Biochemist: The target is a FIMAH domain-containing protein from Micromonospora, possibly a single domain of it: MSIRQQVETGQLNPDAAKDLHAKVDAIAKEIAEDDPDRAEEQIRKLRDKLSELLRGGKLTAGGYDTLSANVDRIAAELP

The starting design is a 68-residue minibinder: MEEEESKAEKLKRRLKRNRRIVRILKLLYELTGFSEKIQRAIEQNKRRTRRVKRELRSPKGEGKNENS

Folding the sequences together gives this model.
């Protein structure tokens, strides 16, 4: 379940989603530029943001679990 | 004297790298649900991958005489 679907199903605050999209776009840029160290740094910031949103009630526990699993899959592909 | 790393070795390294990049970009694309920027990056890297594959096949079209 994507960030977009999480908003559509009411699991993720729409304003918070804009922040998450920006962070994912930054990761994608680092990946496309073949800079895995910077991508890992941006992934860590993304994880911190997800935890913050969960604690702040802007992301459901189910949404957090799903998004975190996807981030883990992405991180596992890094060299 | 110019040192030339094997062209095939360089292309295989690029292919492996490009395939990893596309794989990761696809996961990011799924994560966002629809990002035009990421979709464009995927297409660009797929074109690079196709070019590398073409070069590895060799333009001479003769087949296998590389390991002799």
């Amino acid at each position: 379940m994507s960030i977009r679907q999480q908003v559509e199903t009411g699991q993720l605050n729409p304003d918070a989603a804009k922040d998450l999209h920006a962070k994912v776009d930054a990761i994608a840029k680092e990946i496309a530029e073949d800079d895995p160290d910077r991508a890992e740094e941006q992934i860590r910031k993304l994880r911190d943001k997800l935890s913050e949103l969960l604690r702040g009630g802007k992301l459901t526990a189910g949404g957090y679990d799903t998004l975190s699993a996807n981030v883990d899959r992405i991180a596992a592909e890094l060299p | 004297m110019e040192e030339e790393e094997s062209k095939a070795e360089k292309l295989k390294r690029r292919l492996k790298r490009n395939r990893r990049i596309v794989r990761i970009l696809k996961l990011l694309y799924e994560l966002t649900g629809f990002s035009e920027k990421i979709q464009r990056a995927i297409e660009q890297n797929k074109r690079r991958t196709r070019r590398v594959k073409r070069e590895l096949r060799s333009p001479k079209g003769e087949g296998k005489n590389e390991n002799s």

How does it sit?

Structural biologist: All structures and binding effects here are predicted, not measured. The binder's first helix lays Ile21, Ile24, Leu25, Leu27, Leu28 and Leu31 across a hydrophobic patch that includes target Val24, Ala28, Ile31 and Ile74. Binder Arg17 and Arg23 form salt bridges at the edge, while the following loop and second helix touch target Asp25 and Ala28.

Biochemist: Binder Arg23 pairs with target Glu77. Could glutamate in its place cost some grip?

Structural biologist: No, the predicted grip stays about the same, and the starting design remains our baseline. Glu23 finds no steady partner, so that salt bridge seems dispensable.

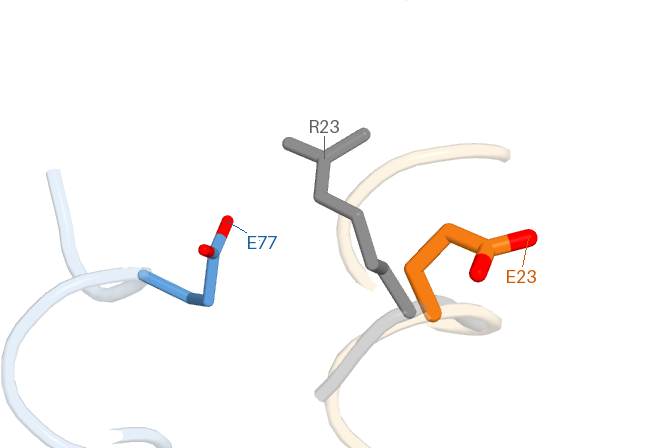
Glutamate in place of Arg23 beside target Glu77, with the old side chain gray, the new orange and the target blue. Only one of the repeated predictions is pictured each time, with dashes for its possible hydrogen bonds; the text goes by what most predictions agree on, which may be fewer bonds.

Biochemist: Binder Leu27 rests on target Arg73 and Ile74. Does tryptophan in its place stick better?

Structural biologist: No, modelled binding stays roughly where it was. The ring also reaches target Glu77, but binder Leu31 loses target Val24, perhaps cancelling any gain.

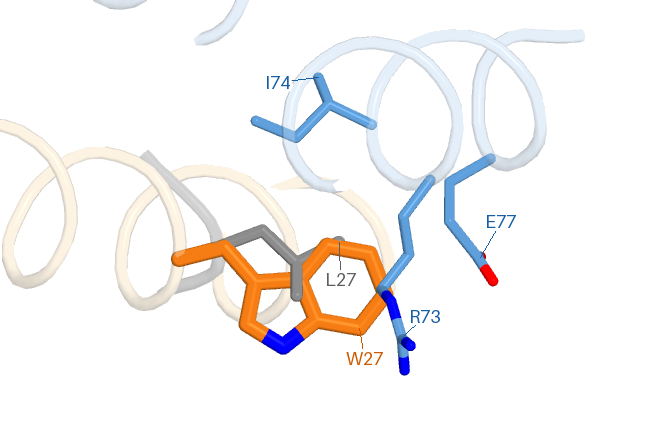
Tryptophan in place of Leu27, with target Arg73, Ile74 and Glu77.

Biochemist: In the binder's loop, Ser35 hydrogen-bonds to target Asp25. Does proline in its place raise, lower or preserve binding?

Structural biologist: It lowers predicted binding. Proline has no hydroxyl and makes no steady contact, so the lost bond is the likely cause.

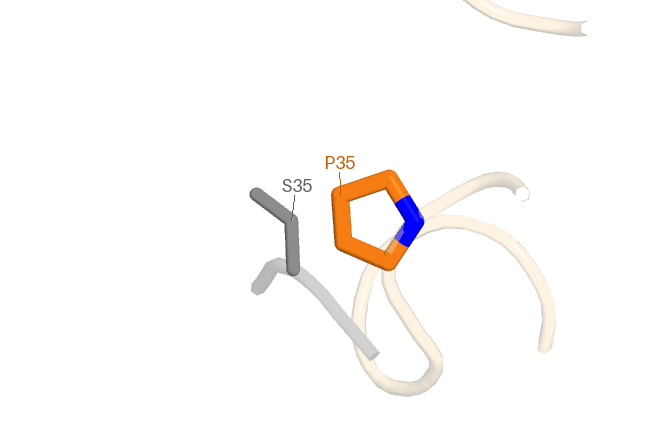
Proline in place of Ser35, with the old binder overlaid on the new pose.

Biochemist: Binder Leu28 nestles among target Val24, Ile27, Ala28 and Ile74. Could tryptophan in its place loosen the grip?

Structural biologist: Yes, the computed grip loosens sharply. No reliable bound arrangement emerges, but the ring is probably too bulky for that pocket.

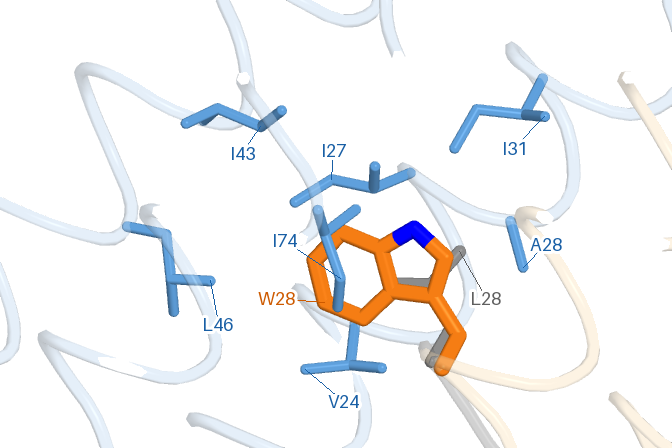
Tryptophan in place of Leu28, with target Val24, Ile27, Ala28 and Ile74.

Biochemist: Gly33, in the binder's loop, grazes target Ser2 and Arg4. Does leucine in its place improve binding?

Structural biologist: No, predicted binding worsens, although leucine lies against target Arg4. The loop may need glycine's backbone freedom.

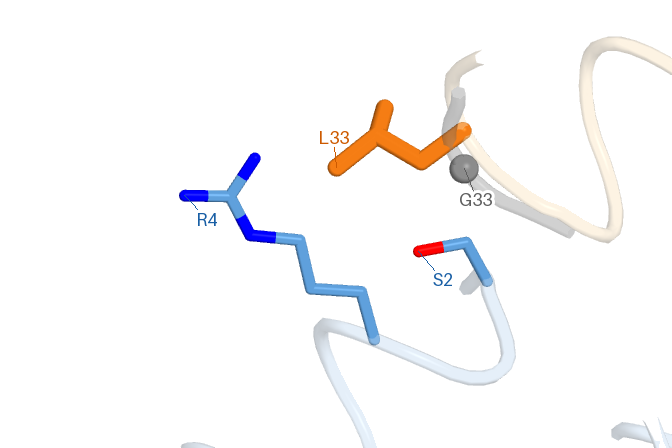
Leucine in place of Gly33, with target Ser2 and Arg4.

Biochemist: Glu30, late in the binder's first helix, just brushes target Ser2. Which way does proline in its place move binding?

Structural biologist: Down, in the prediction. The faint contact persists, but binder Thr32 loses target His21. Proline lacks a backbone NH and may distort the helix.

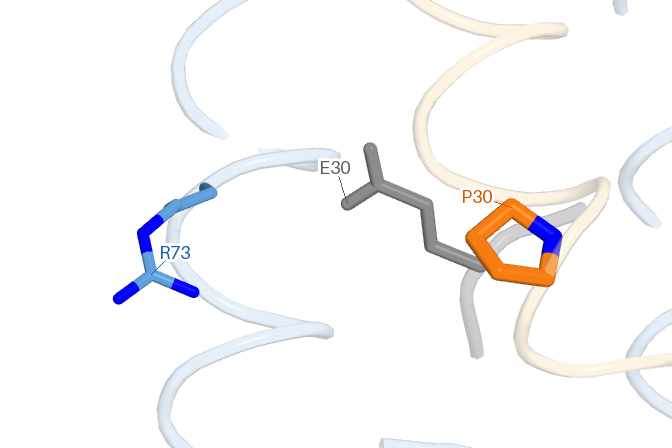
Proline in place of Glu30, with target Arg73.

Biochemist: Binder Ile24 touches target Ile31 and Glu77. Could tyrosine in its place weaken the hold?

Structural biologist: Yes, the modelled hold weakens. Tyrosine keeps target Ile31 and trades Glu77 for Ala39 and Leu78, while binder Arg23 loses its salt bridge and Leu31 leaves target Val24. The larger ring may displace the helix.

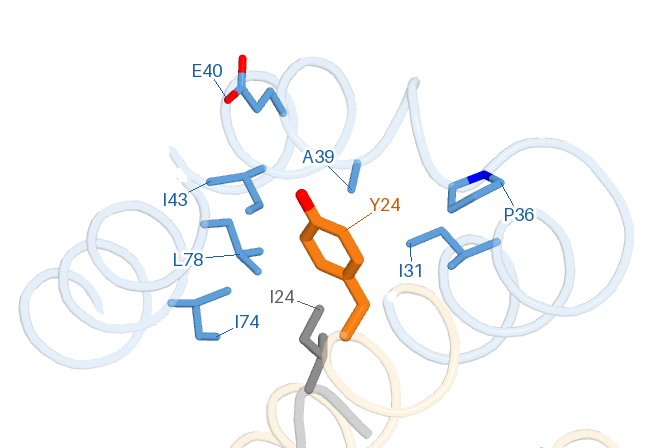
Tyrosine in place of Ile24, with target Ile31, Ala39 and Leu78.

Biochemist: Binder Leu31 contacts target Ile3 and Val24, and hydrogen-bonds to Ile3 backbone to backbone. Does asparagine in its place stick better?

Structural biologist: No, predicted binding is far worse. Asparagine gives up those contacts and hydrogen-bonds to target Asn70 and Arg73, apparently a poor exchange for nonpolar burial and the backbone link.

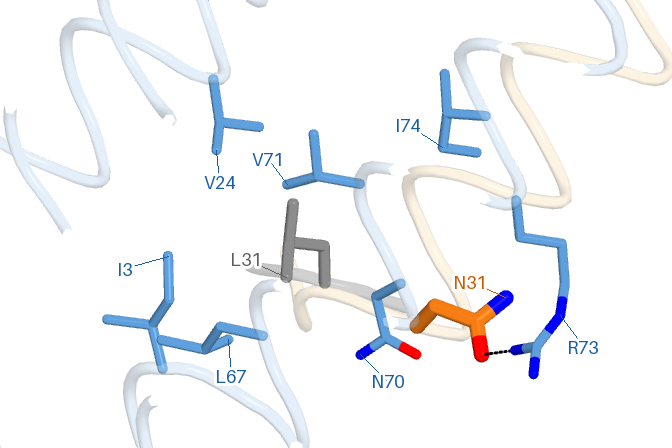
Asparagine in place of Leu31, with target Ile3, Val24, Asn70 and Arg73.

Biochemist: Does isoleucine in place of that same Leu31 raise, lower or preserve binding?

Structural biologist: It roughly preserves computed binding. Isoleucine keeps both interactions with target Ile3 and swaps Val24 for Asn70 and Ile74, suggesting that a similar aliphatic side chain suffices.

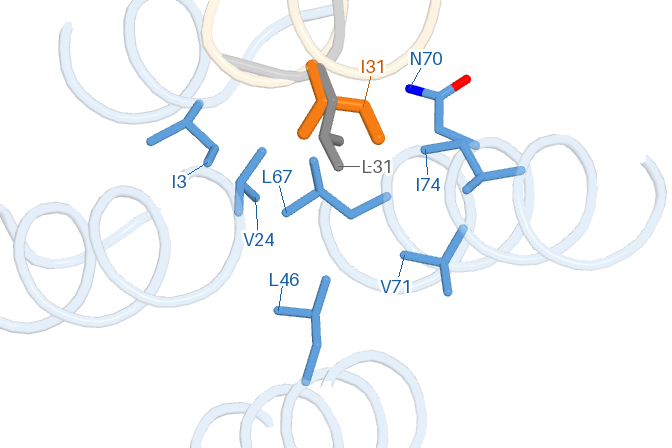
Isoleucine in place of Leu31, with target Ile3, Val24, Asn70 and Ile74.

Biochemist: Could histidine in place of Leu31 cost some grip?

Structural biologist: Yes, the predicted grip loosens. Like asparagine, histidine leaves target Ile3 and Val24 and bonds to Asn70. Polar side chains seem ill suited here.

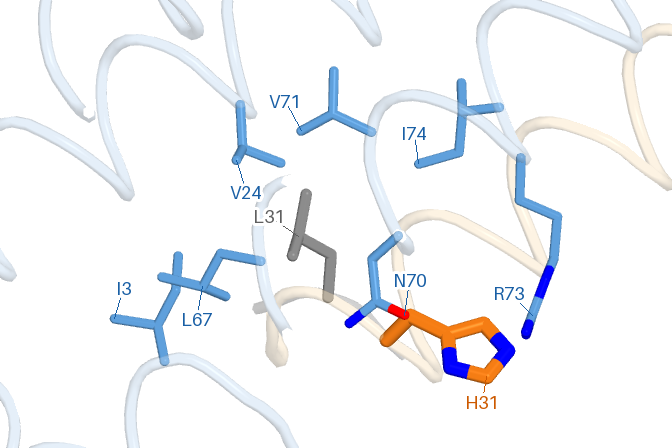
Histidine in place of Leu31, with target Ile3, Val24 and Asn70.

Biochemist: Ala41, on the binder's second helix, has no lasting target contact. Does leucine in its place improve binding?

Structural biologist: Yes, predicted binding improves greatly, and this step becomes the baseline. Leucine reaches target Ala28 and Ala32, and binder Ile24 gains target Leu78. The longer side chain probably fills a gap over those small alanines, extending the hydrophobic interface.

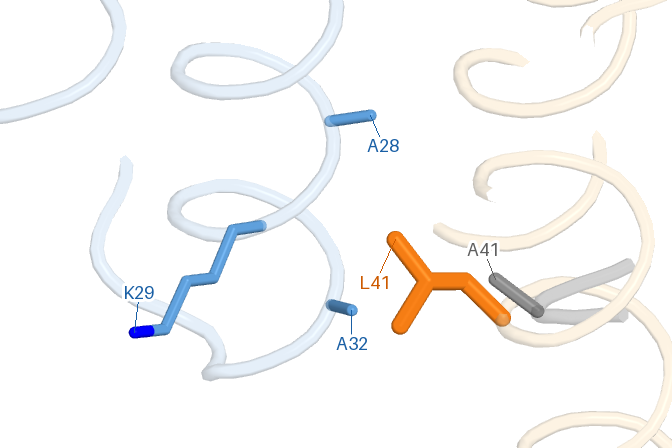
Leucine in place of Ala41, with target Ala28, Lys29 and Ala32.

Biochemist: On that baseline, which way does binding go with tryptophan in place of Ser35, the partner of target Asp25?

Structural biologist: Modelled binding falls. Tryptophan leans on Asp25 without the hydrogen bond, and contact alone appears insufficient.

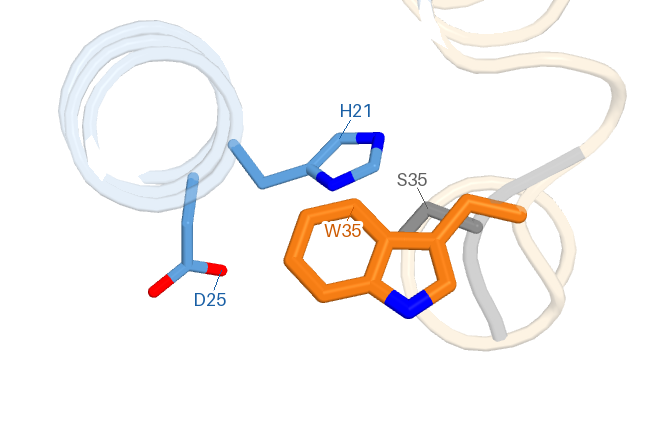
Tryptophan in place of Ser35, with target His21 and Asp25.

Biochemist: Could lysine in place of Leu28, in the pocket by target Val24 and Ile74, loosen the grip?

Structural biologist: Yes, the predicted grip is far weaker, with no dependable placement of the binder. Burying a charge among nonpolar residues is probably too costly.

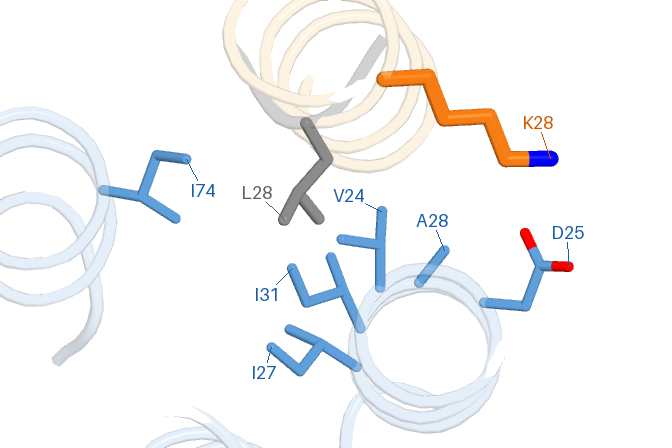
Lysine in place of Leu28, with target Val24, Ile27, Ala28 and Ile74.

Biochemist: Does methionine in place of Leu28 stick better?

Structural biologist: No, computed binding is about level, so leucine stays. Methionine keeps the pocket contacts and adds target Ile31, presumably fitting because it is nonpolar and flexible.

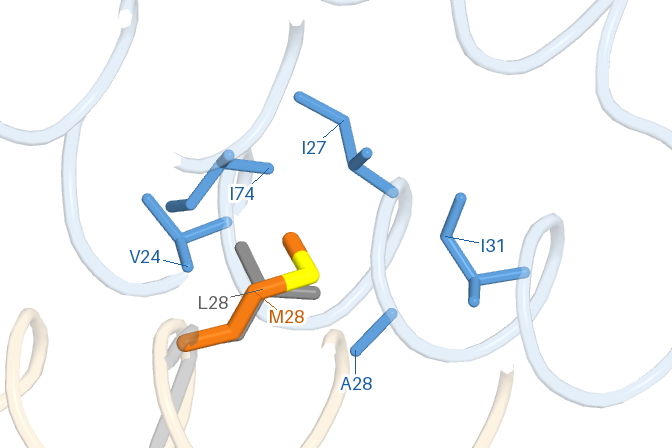
Methionine in place of Leu28, with target Val24, Ile27, Ala28, Ile31 and Ile74.

Biochemist: Arg20, on the binder's first helix, rests against target Pro79. Does isoleucine in its place raise, lower or preserve binding?

Structural biologist: It raises predicted binding, and this mutation joins Leu41 in the baseline. Isoleucine only skims target Glu77 and Pro79, but binder Arg17 gains target Pro79 and binder Leu31 gains target Ile74. Its own contacts don't explain the benefit, which may be indirect.

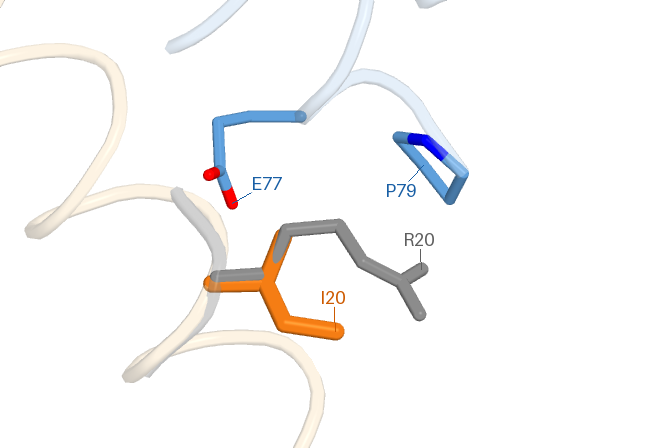
Isoleucine in place of Arg20, with target Glu77 and Pro79.

Biochemist: Binder Ile24 now touches target Ile31, Glu77 and Leu78. Could leucine in its place cost some grip?

Structural biologist: No, the modelled grip is much as before, and the baseline stands. Leucine adds target Ile74, while binder Leu31 loses its packing against target Ile3, Val24 and Ile74. Gains and losses may balance.

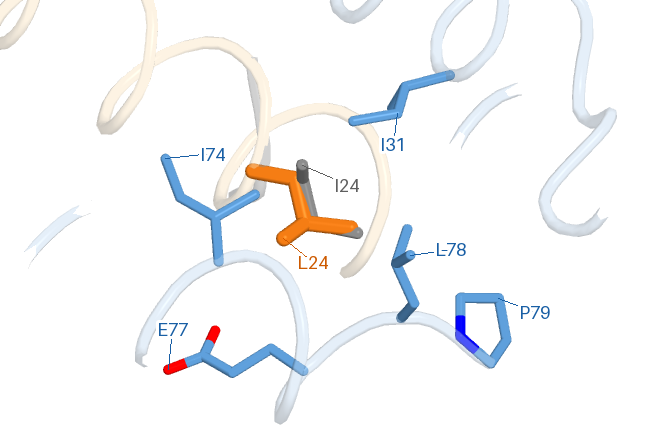
Leucine in place of Ile24, with target Ile31, Ile74, Glu77 and Leu78.

Biochemist: Does leucine in place of Ser35, which bonds to target Asp25, make the binder stick better?

Structural biologist: No, predicted binding is far worse. Leucine has no steady contact; binder Thr32 gains target His21, and binder Leu31 loses target Val24. The missing hydrogen bond probably matters again, though it doesn't explain the larger drop.

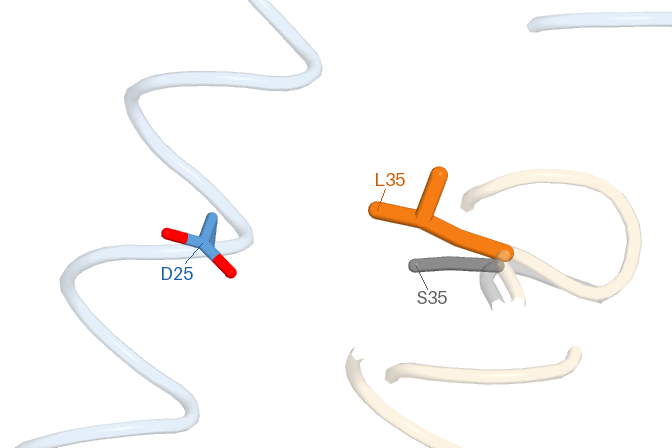
Leucine in place of Ser35, with target Asp25.

Biochemist: Which design comes out best overall?

Structural biologist: The one with leucine in place of Ala41 and isoleucine in place of Arg20, predicted to bind far better than the start, with a confidently modelled interface: MEEEESKAEKLKRRLKRNRIIVRILKLLYELTGFSEKIQRLIEQNKRRTRRVKRELRSPKGEGKNENS

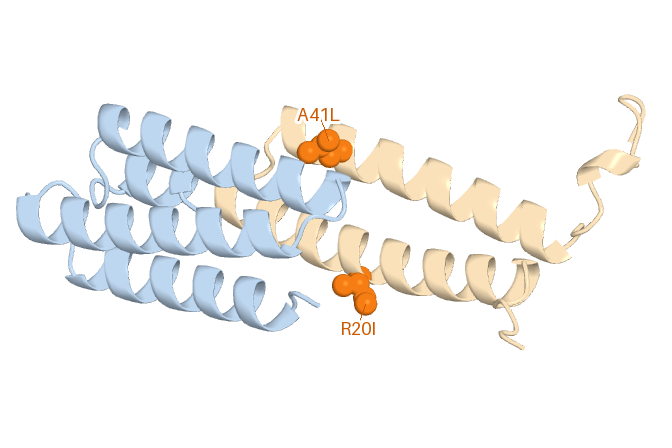
The final complex, with the target pale blue, the binder pale orange, and binder Ile20 and Leu41 as orange spheres.

Biochemist: So what does this target want from a binder?

Structural biologist: The predictions favor medium-sized nonpolar side chains along the binder's first helix: isoleucine or leucine at 24, leucine or methionine at 28, and leucine or isoleucine at 31, with its backbone bonded to target Ile3. They also favor leucine at 41 to cover target Ala28 and Ala32, isoleucine over arginine at 20, and a loop that keeps Gly33 and the bond from Ser35 to target Asp25. Binder positions 23 and 27 look more tolerant.

They disfavor large rings at 24 and 28, a buried charge at 28, polar residues at 31 and proline at 30. Extra contacts alone are no guarantee: the largest predicted gain comes from reaching the target at an unused position while leaving the existing anchors intact.